# Fitting a nanobody to a bacterial glutaredoxin

A surface of loops and helix edges poses a mixed chemical problem: a binder must cover nonpolar side chains while finding partners for exposed backbone groups and nearby charges. Here that surface belongs to a glutaredoxin from Pseudomonadota, and the binder is a nanobody.

Target sequence: MTDNRPTSFPETVLNTTENGATPPEITVYTSAICGYCVAAKQFLKTQGLEWTEVRIDLDPDARQRMVEQTRRTSVPQIFVGQTHVGGYDDMMALHRKGGFLPLLEGAARE

Starting nanobody: EVQLVESGGGLVQPGRSLTLSCAASGFTFSNRAMGWYRQAPGKQRELVAAIFIGYTDYADSVKGRFTISRDNAKNSIYLQMNSLRPEDTALYYCALEKPSDGGGVSNPDYYWGQGTQVTVSS

Structure prediction before any mutation:
């Protein structure tokens, strides 16, 4: 196992745990037919990322937790680990500033 | 007024194919998601497929068998259903996402069609 490169490069450390870090999980709160939910998931897919999808239209307790944690009632809502990134526009704005992918390295530069 | 008109349902044998169509009218088009839900008797309405711009999403139960597509010139979406199974029997609804801003929607809401019945039986 070579290096853990916590650098400005966008590469996520692959899932070898020799450096002792695992990538934070991505969670996306969504509803069924929701355009920006589809767009958010497609963006993650184009970055080669996996996520956990939480359907708030199927799970009222999850909806309540999302509202409590974010103070927002809208979907999508994106989390990286415990960090609330926001909705689709928030995620894309963060990405354009170079701030989204570093969150996935577990050494995010806030 | 927004209207959604589904067509293409029918009675088919297992393993056969069917194409559903949904023509939308009565709105100024914008970037809004459309898709298909289905509901079997006594069951909850469930997502089948969604399309937004060129991006698609599918329920796990239909991946690899169903394909959603959109023709913007005709203001229509389609559902190609291949390898049909008896459990695909349902009333299929076209849905159009109501307008939202770019950050998301509070509790998405939809315009609905009246549905088209698909019955798959031997």
């Amino acid at each position: 196992m070579t290096d853990n490169r916590p650098t400005s490069f966008p590469e996520t450390v692959l899932n070898t745990t020799e450096n002792g870090a695992t990538p934070p999980e991505i969670t996306v709160y969504t509803s069924a037919i929701c355009g920006y939910c589809v767009a958010a998931k497609q963006f993650l897919k184009t970055q080669g990322l996996e996520w956990t999808e939480v359907r708030i239209d199927l799970d009222p307790d999850a909806r309540q937790r999302m509202v409590e944690q974010t103070r927002r009632t809208s979907v999508p809502q994106i989390f990286v680990g415990q960090t609330h990134v926001g909705g689709y526009d928030d995620m894309m704005a963060l990405h354009r500033k170079g701030g989204f992918l570093p969150l996935l390295e577990g050494a995010a530069r806030e | 007024e927004v209207q959604l008109v589904e067509s293409g349902g029918g009675l088919v044998q297992p393993g056969r194919s069917l194409t559903l169509s949904c023509a939308a009218s009565g709105f100024t088009f914008s970037n809004r998601a459309m898709g298909w839900y289905r509901q079997a008797p006594g069951k909850q309405r469930e997502l089948v497929a969604a399309i937004f711009i060129g991006y698609t999403d599918y329920a796990d139960s239909v991946k690899g068998r169903f394909t959603i597509s959109r023709d913007n010139a005709k203001n229509s979406i389609y559902l190609q259903m291949n390898s049909l199974r008896p459990e695909d029997t349902a009333l299929y609804y076209c849905a159009l996402e109501k307008p939202s801003d770019g950050g998301g929607v509070s509790n998405p809401d939809y315009y609905w069609g009246q549905g088209t019945q698909v019955t798959v039986s031997s």

Every structure and outcome below is a computed prediction, with no laboratory measurement behind it. Numbering is sequential along each chain rather than by an antibody scheme, and residues belong to the binder unless marked as the target's.

The starting model engages all three binding loops, CDR1 to CDR3. Ala33, Tyr110 and the framework residues Tyr37 and Leu47 gather around target Ile33, while Phe52 and Tyr55 lie against the adjoining helix. Each round applies paired swaps to the current lead, the best design so far, and is judged against it.

## Round 1

Gly35→Leu/Gly104→Leu gives a large predicted loss. Binder Gly35 only grazes target Ile33, and Gly104 has no steady partner. The variant cannot be placed reliably on the target. Either glycine may provide space or backbone freedom that leucine takes away, and the starting design remains the lead.

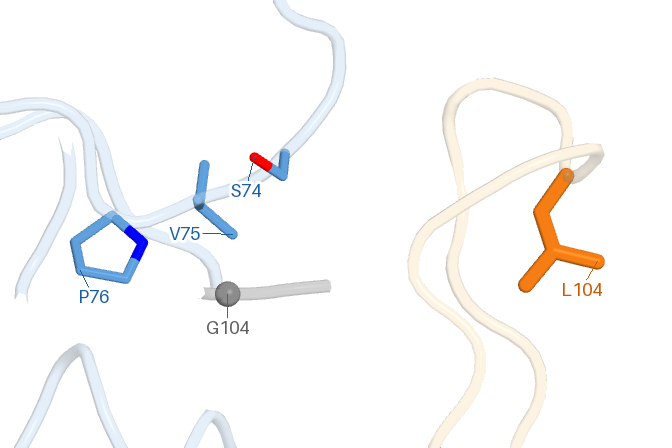
Gly104→Leu laid onto the earlier pose near target Ser74, Val75 and Pro76, with the old residue gray, the new one orange and the target blue. Throughout, dashed lines are the polar contacts of just the one model drawn; the text counts only contacts that most of the models share.

## Round 2

With Ala50→Ile/Tyr55→Asn, predicted affinity is lower. Ala50 lightly touches target Ile33 and Val38, and Tyr55 rests against target Gln42. No dependable binding geometry emerges, so crowding by isoleucine and removal of the aromatic ring are both only possible causes. Neither swap is kept.

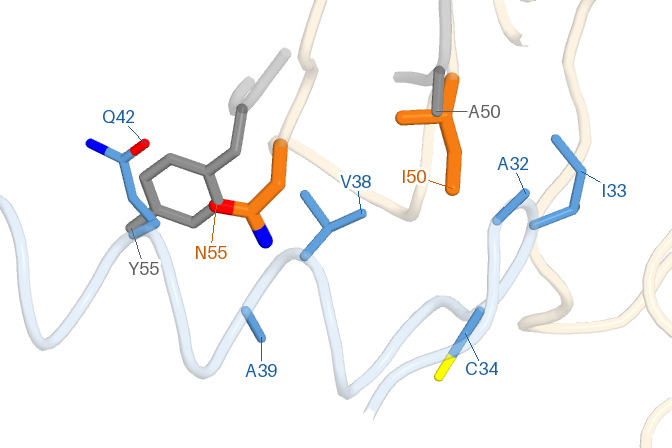
Ala50→Ile/Tyr55→Asn near target Ile33, Val38 and Gln42.

## Round 3

Ala33→Met/Val105→Met brings a predicted gain and becomes the current lead. Met33 keeps alanine's contacts with target Ile33 and Cys34 and extends to target Gly35 and Val38. Val105 brushed target Thr73, whereas Met105 finds no steady partner.

The binder shifts, moving Tyr55 from target Gln42 to Val38 and giving Tyr110 a hydrogen bond to the backbone of target Ala32. The flexible, nonpolar reach of Met33 is a plausible benefit, although the pair does not isolate it.

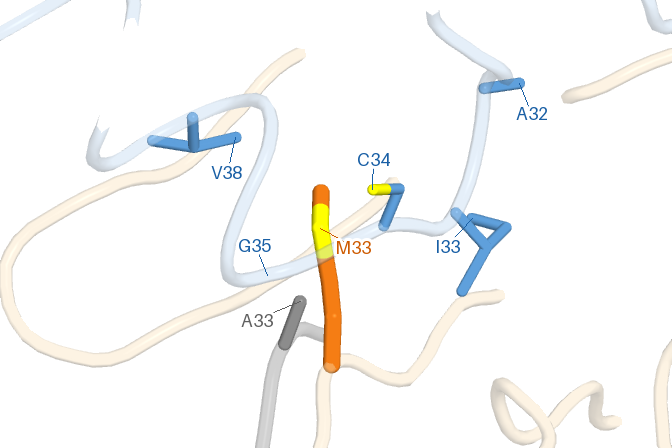
Ala33→Met beside target Ile33, Cys34, Gly35 and Val38.

## Round 4

Tyr55→Met/Glu97→Arg is predicted to be very harmful and is dropped. In the lead, Tyr55 touches target Val38, while Glu97 lies against target Ile33 and Cys34 and hydrogen-bonds to the backbone of target Gly35. Arginine's side chain cannot replace a carboxylate as an acceptor, which may help explain why the variant has no reliable pose.

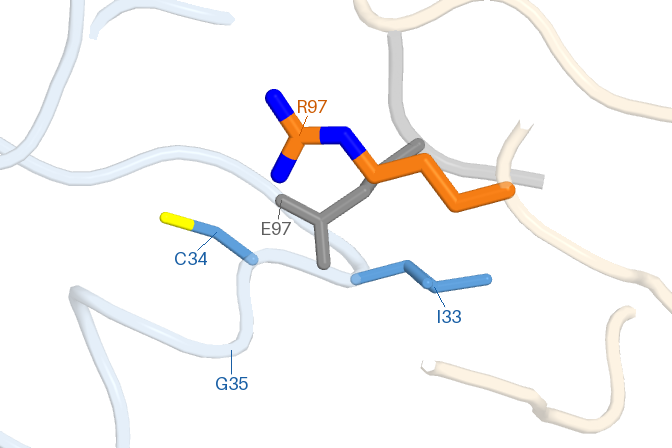
Glu97→Arg beside target Ile33, Cys34 and Gly35.

## Round 5

Met33→Val/Gly35→Trp lowers predicted affinity sharply, so the lead stands. Valine lacks the reach with which Met33 spans target Ile33 to Val38, and tryptophan adds a bulky ring where binder Gly35 just meets target Ile33. Either could spoil the fit, but the modelled complex is too uncertain to say.

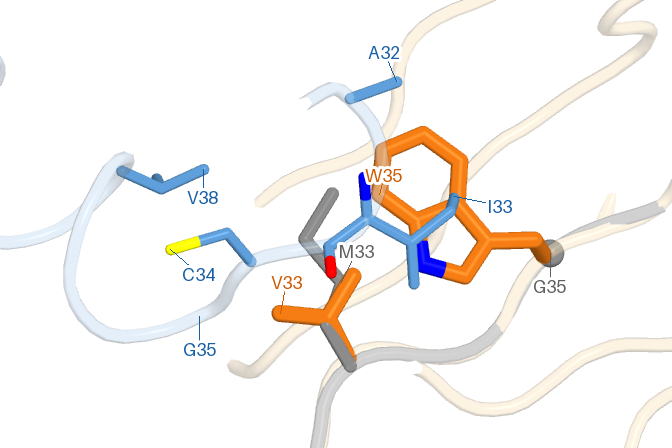
Met33→Val/Gly35→Trp laid onto the earlier pose near target Ile33, Cys34 and Val38.

## Round 6

Gly54→Glu/Met105→Val is predicted to be helpful, and both swaps carry forward. Unlike the unengaged methionine, the restored Val105 touches target Cys34 and forms a backbone hydrogen bond with target Val75. The Gly103 backbone also bonds to target Asp89. Glu54 has no steady contact, where glycine grazed target Gln42.

CDR3 appears better seated. However, Val105 lacked these contacts in the starting design, so valine alone is unlikely to explain them.

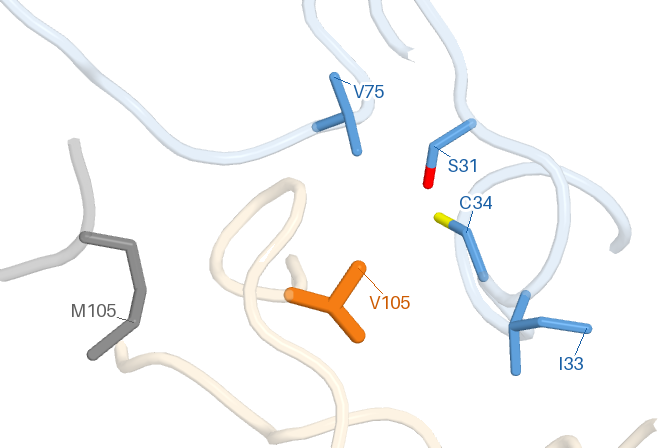
Met105→Val, with the old binder laid onto the new pose, near target Cys34 and Val75.

## Round 7

Tyr55→Phe/Tyr110→Ala produces a large predicted loss and is discarded. Tyr110 hydrogen-bonds to target Ser31 and the backbone of target Ala32 and Ile33; alanine retains only nonpolar contact with that isoleucine. The binder shifts, and Phe55 meets target Ala39 and Gln42 instead of Val38. Gly103 and Val105 lose their recently gained contacts, suggesting that the cost spreads along CDR3.

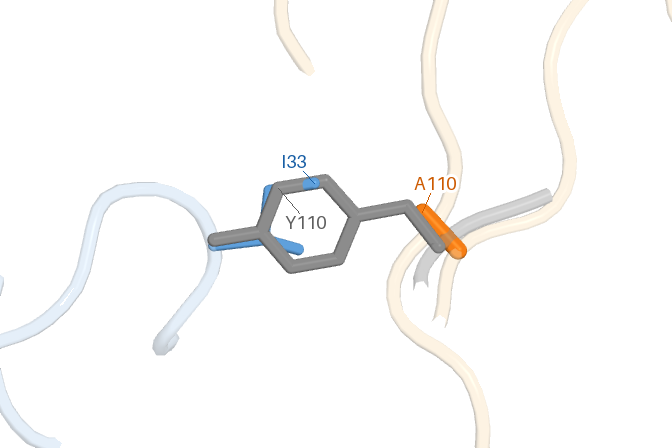
Tyr110→Ala beside target Ile33, with the old binder laid onto the new pose.

## Round 8

After Phe52→Met/Gly103→Asn, predicted affinity is lower, and the lead is unchanged. Met52 keeps phenylalanine's contact with target Gly35 but loses target Val38. Asn103 expands glycine's bond to target Asp89 into a network spanning target Gly87 to Asp90. New hydrogen bonds must repay the cost of displacing water, and these may not offset poorer packing against the helix.

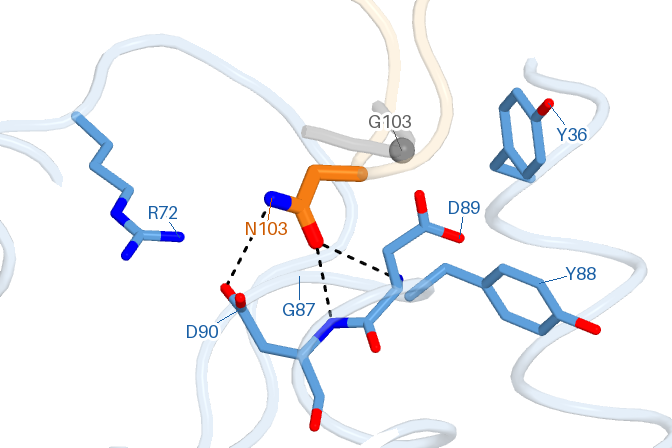
Gly103→Asn near target Gly87, Tyr88, Asp89 and Asp90.

## Round 9

Tyr55→Pro/Tyr110→Leu is predicted to be harmful. Pro55 gives up contact with target Val38 and may constrain CDR2. Leu110 still touches target Ile33 but loses tyrosine's hydrogen bonds to target Ser31, Ala32 and Ile33. Nothing appears to compensate in this pose, and the pair is set aside.

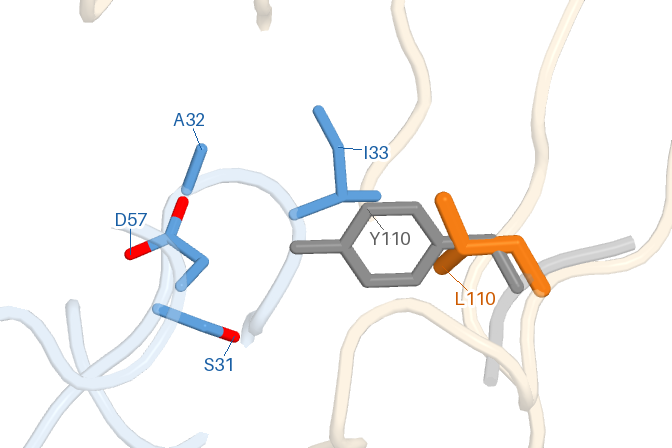
Tyr110→Leu near target Ser31, Ala32, Ile33 and Asp57.

## Round 10

Arg32→Asn/Met33→Ala leads to a steep predicted loss and is not kept. Neither residue at position 32 steadily contacts the target. Ala33 only skims target Ile33, Cys34 and Gly35 and no longer reaches target Val38, which Tyr55 also leaves. Reduced packing is a reasonable explanation, though Arg32 could matter indirectly.

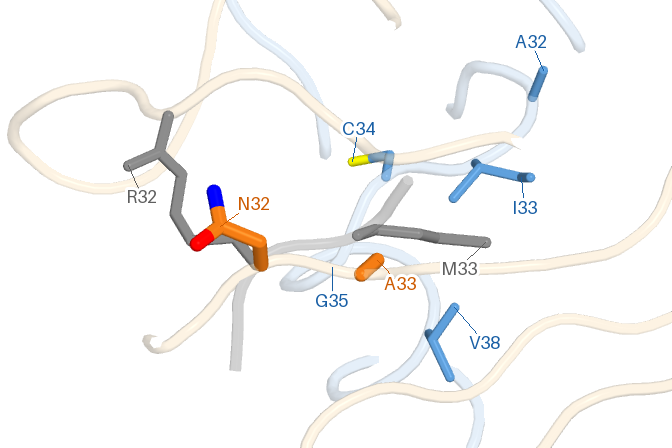
Arg32→Asn/Met33→Ala with target Ile33, Cys34, Gly35 and Val38.

## Round 11

For Gly104→Tyr/Tyr110→Phe, predicted affinity is much lower. Gly104 sits close to target Tyr36, Val75 and Pro76, where a ring may not fit. Phenylalanine, meanwhile, lacks the hydroxyl that Tyr110 offers the loop around target Ala32. No trustworthy pose is available to separate these effects, and the lead holds.

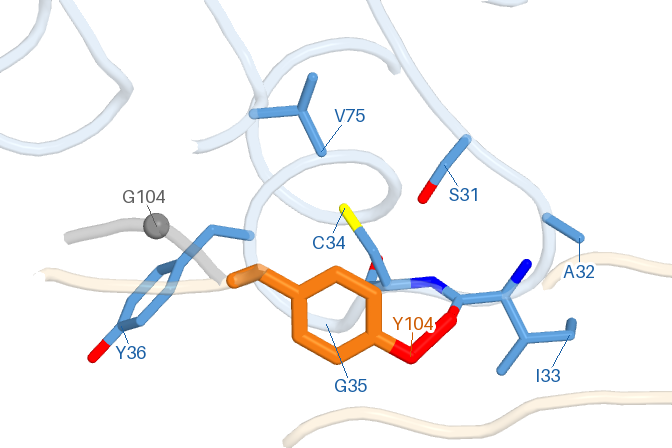
Gly104→Tyr near target Cys34, Tyr36 and Val75.

## Round 12

Phe52→Ile/Gly103→Ala is rejected with a large predicted loss. In the lead, Phe52 covers target Gly35 and Val38, and the Gly103 backbone bonds to target Asp89. The variant's placement is uncertain. A flat ring may suit the exposed backbone at a target glycine better than branched isoleucine does, and alanine may restrict CDR3.

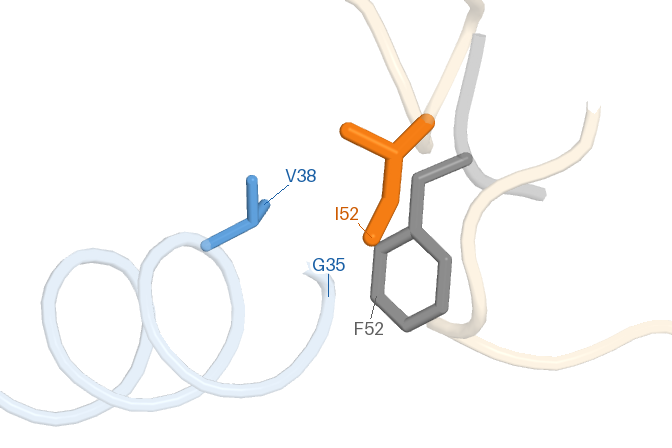
Phe52→Ile beside target Gly35 and Val38.

## Round 13

Glu97→His/Gly102→Arg is predicted to be strongly harmful and goes no further. Histidine may fail to reproduce glutamate's bond to the backbone of target Gly35. Gly102 lies near target Tyr88 and Asp89, so arginine might seem a good charge match, yet the pair yields no convincing complex.

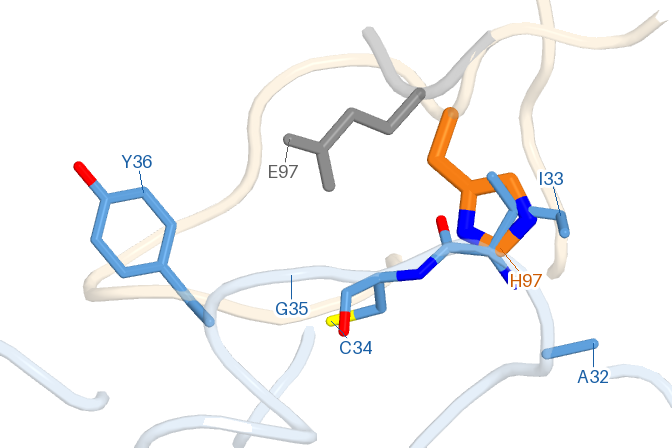
Glu97→His laid onto the earlier pose near target Ile33, Cys34 and Gly35.

## Round 14

Pro99→Ala/Asn107→Asp is predicted to be harmless, but it does not displace the lead. Position 99 has no steady contact either way. Asn107 touches target Ser31, Ile56, Arg63 and Val75, whereas Asp107 forms a salt bridge with target Arg63 and a backbone hydrogen bond with target Thr73. Pro108 takes over target Ile56, and the exchanges seem to balance.

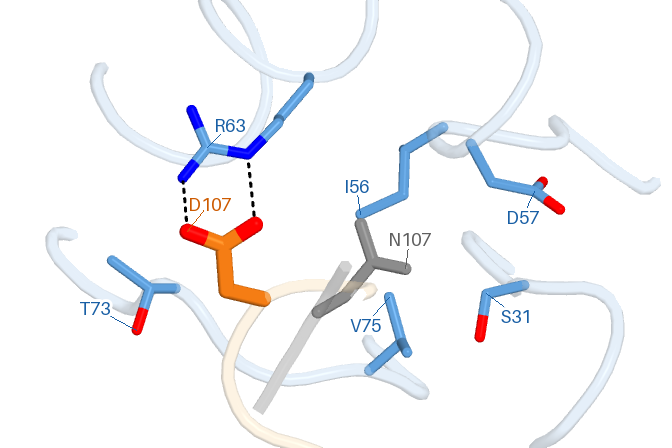
Asn107→Asp near target Ser31, Ile56, Arg63 and Thr73.

## Round 15

Met33→Ala/Val105→Ser causes a large predicted loss, leaving the lead in place. Ala33 holds target Ile33 and Cys34 but surrenders target Gly35 and Val38. Ser105 merely brushes target Thr73, without valine's links to target Cys34 and Val75. The binder shifts, perhaps because CDR1 and CDR3 lose nonpolar support together.

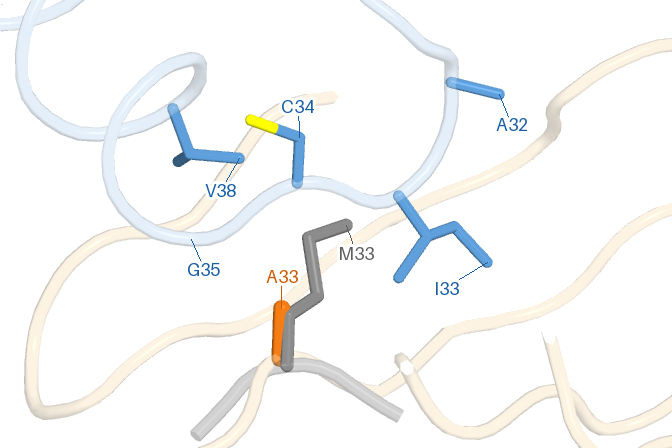
Met33→Ala near target Ile33, Cys34, Gly35 and Val38.

## Round 16

With Met33→Ala/Lys98→Glu, predicted affinity is far lower, and neither swap is retained. Alanine again shortens the side chain that reaches target Val38. Lys98 has no steady target partner, so any effect of reversing its charge may be indirect. Without a reliable pose, the cause stays open.

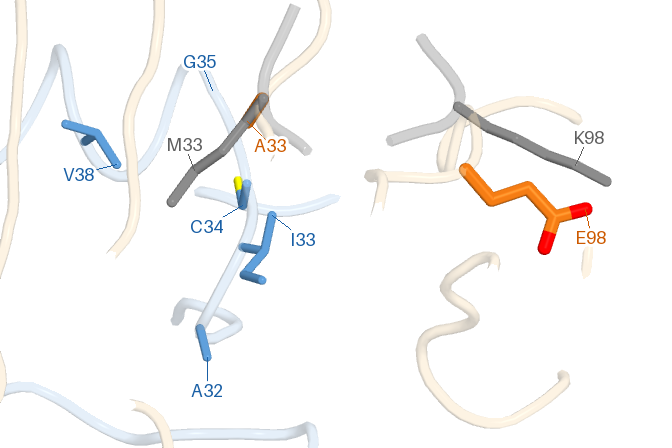
Met33→Ala/Lys98→Glu with target Ile33, Cys34 and Val38.

## Round 17

Glu97→Tyr/Asn107→Gly results in a predicted loss and is dropped. Tyr97 loses glutamate's hold on target Ile33 and Gly35, and Gly107 loses asparagine's contacts, including target Ser31 and Arg63. In the shifted pose, Met33 leaves target Ile33 and Val38 for target Tyr36. Both original residues may help position the binder.

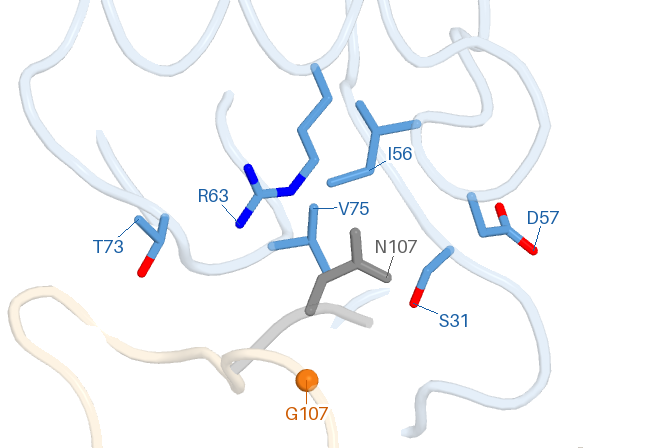
Asn107→Gly near target Ser31, Ile56, Arg63 and Val75.

## Round 18

Met33→Ala/Tyr110→Ala gives a large predicted gain and becomes the current lead. Ala33 retains only target Ile33, and Ala110 just grazes target Ala32 and Ile33, without tyrosine's hydrogen bonds. These local losses cannot explain the result, but the binder also shifts. Framework Tyr37 leaves target Ile33 and hydrogen-bonds to target Arg55 and the backbone of target Ala32.

Each alanine swap accompanied a large predicted loss when paired differently. Removing both bulky side chains together may permit a fit that neither removal allows separately.

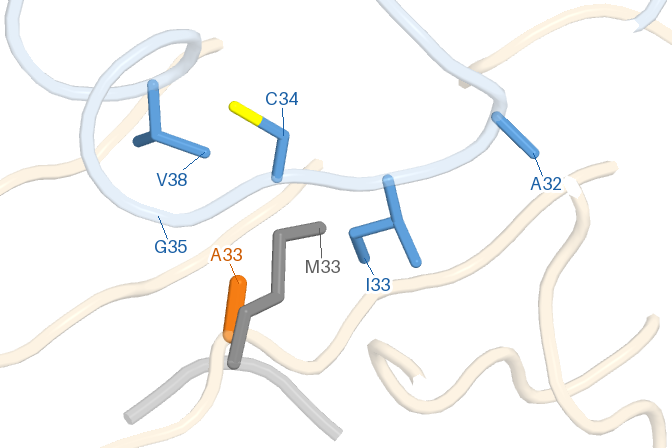
Met33→Ala near target Ala32, Ile33, Cys34 and Val38.

## Round 19

Glu54→Tyr/Leu96→Val is predicted to be very harmful, so the lead stays. Before and after, position 54 only grazes target Gln42, and position 96 target Ile33. Val105 trades target Val67 for Ile56 and Ser74, and Tyr55 gains a hydrogen bond to target Tyr88. These contacts do not explain the loss.

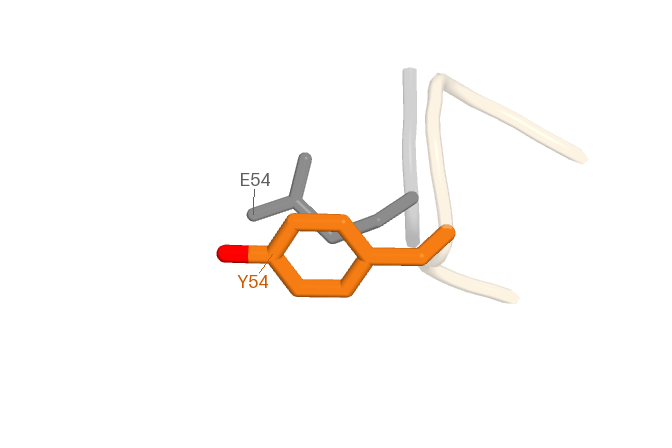
Glu54→Tyr, with no target residue close enough to be drawn.

## What this target wants from a binder

The best design overall comes from round 18, with much higher predicted affinity than the start and a confidently modelled interface. Positions 33 and 105 have reverted, leaving Gly54→Glu/Tyr110→Ala as the net change.

Final nanobody: EVQLVESGGGLVQPGRSLTLSCAASGFTFSNRAMGWYRQAPGKQRELVAAIFIEYTDYADSVKGRFTISRDNAKNSIYLQMNSLRPEDTALYYCALEKPSDGGGVSNPDAYWGQGTQVTVSS

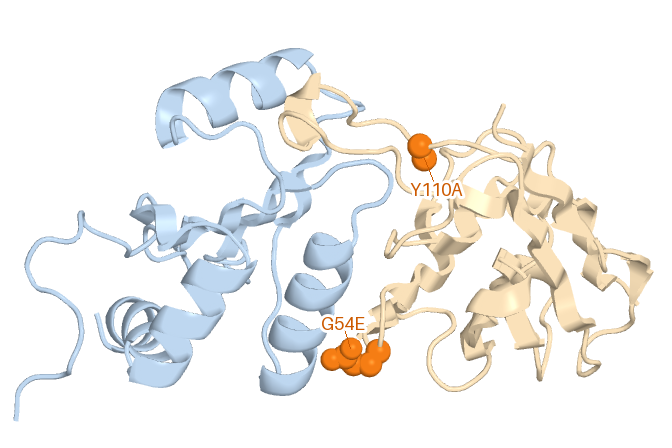
The whole final complex, with the target pale blue, the binder pale orange and side chains that differ from the start as orange spheres.

Around target Ala32 and Ile33, the predictions favor small side chains at binder positions 33 and 110 together, with Tyr37 supplying hydrogen bonds. Along the adjoining helix, they favor a carboxylate at 97 for the backbone of target Gly35, and aromatic rings at 52 and 55 around target Val38. Binder Asp57 and Asp60, never varied, supply acidic partners for the patch formed by target Lys41 and Lys45.

In CDR3, the favored model sets nonpolar Val105 against target Arg63, Val67 and Thr73. Backbone hydrogen bonds join Gly104 and Val105 to target Thr73, and Pro108 to target Ala32. Glu54 and Leu96 appear worth keeping despite their light contacts.

The predictions disfavor bulk at binder Gly35 and Gly104, replacement of Glu97, removal of the CDR2 rings, and trimming just one of Met33 and Tyr110 when both are present. Because every round pairs its swaps, these preferences are inferences that depend on the surrounding design.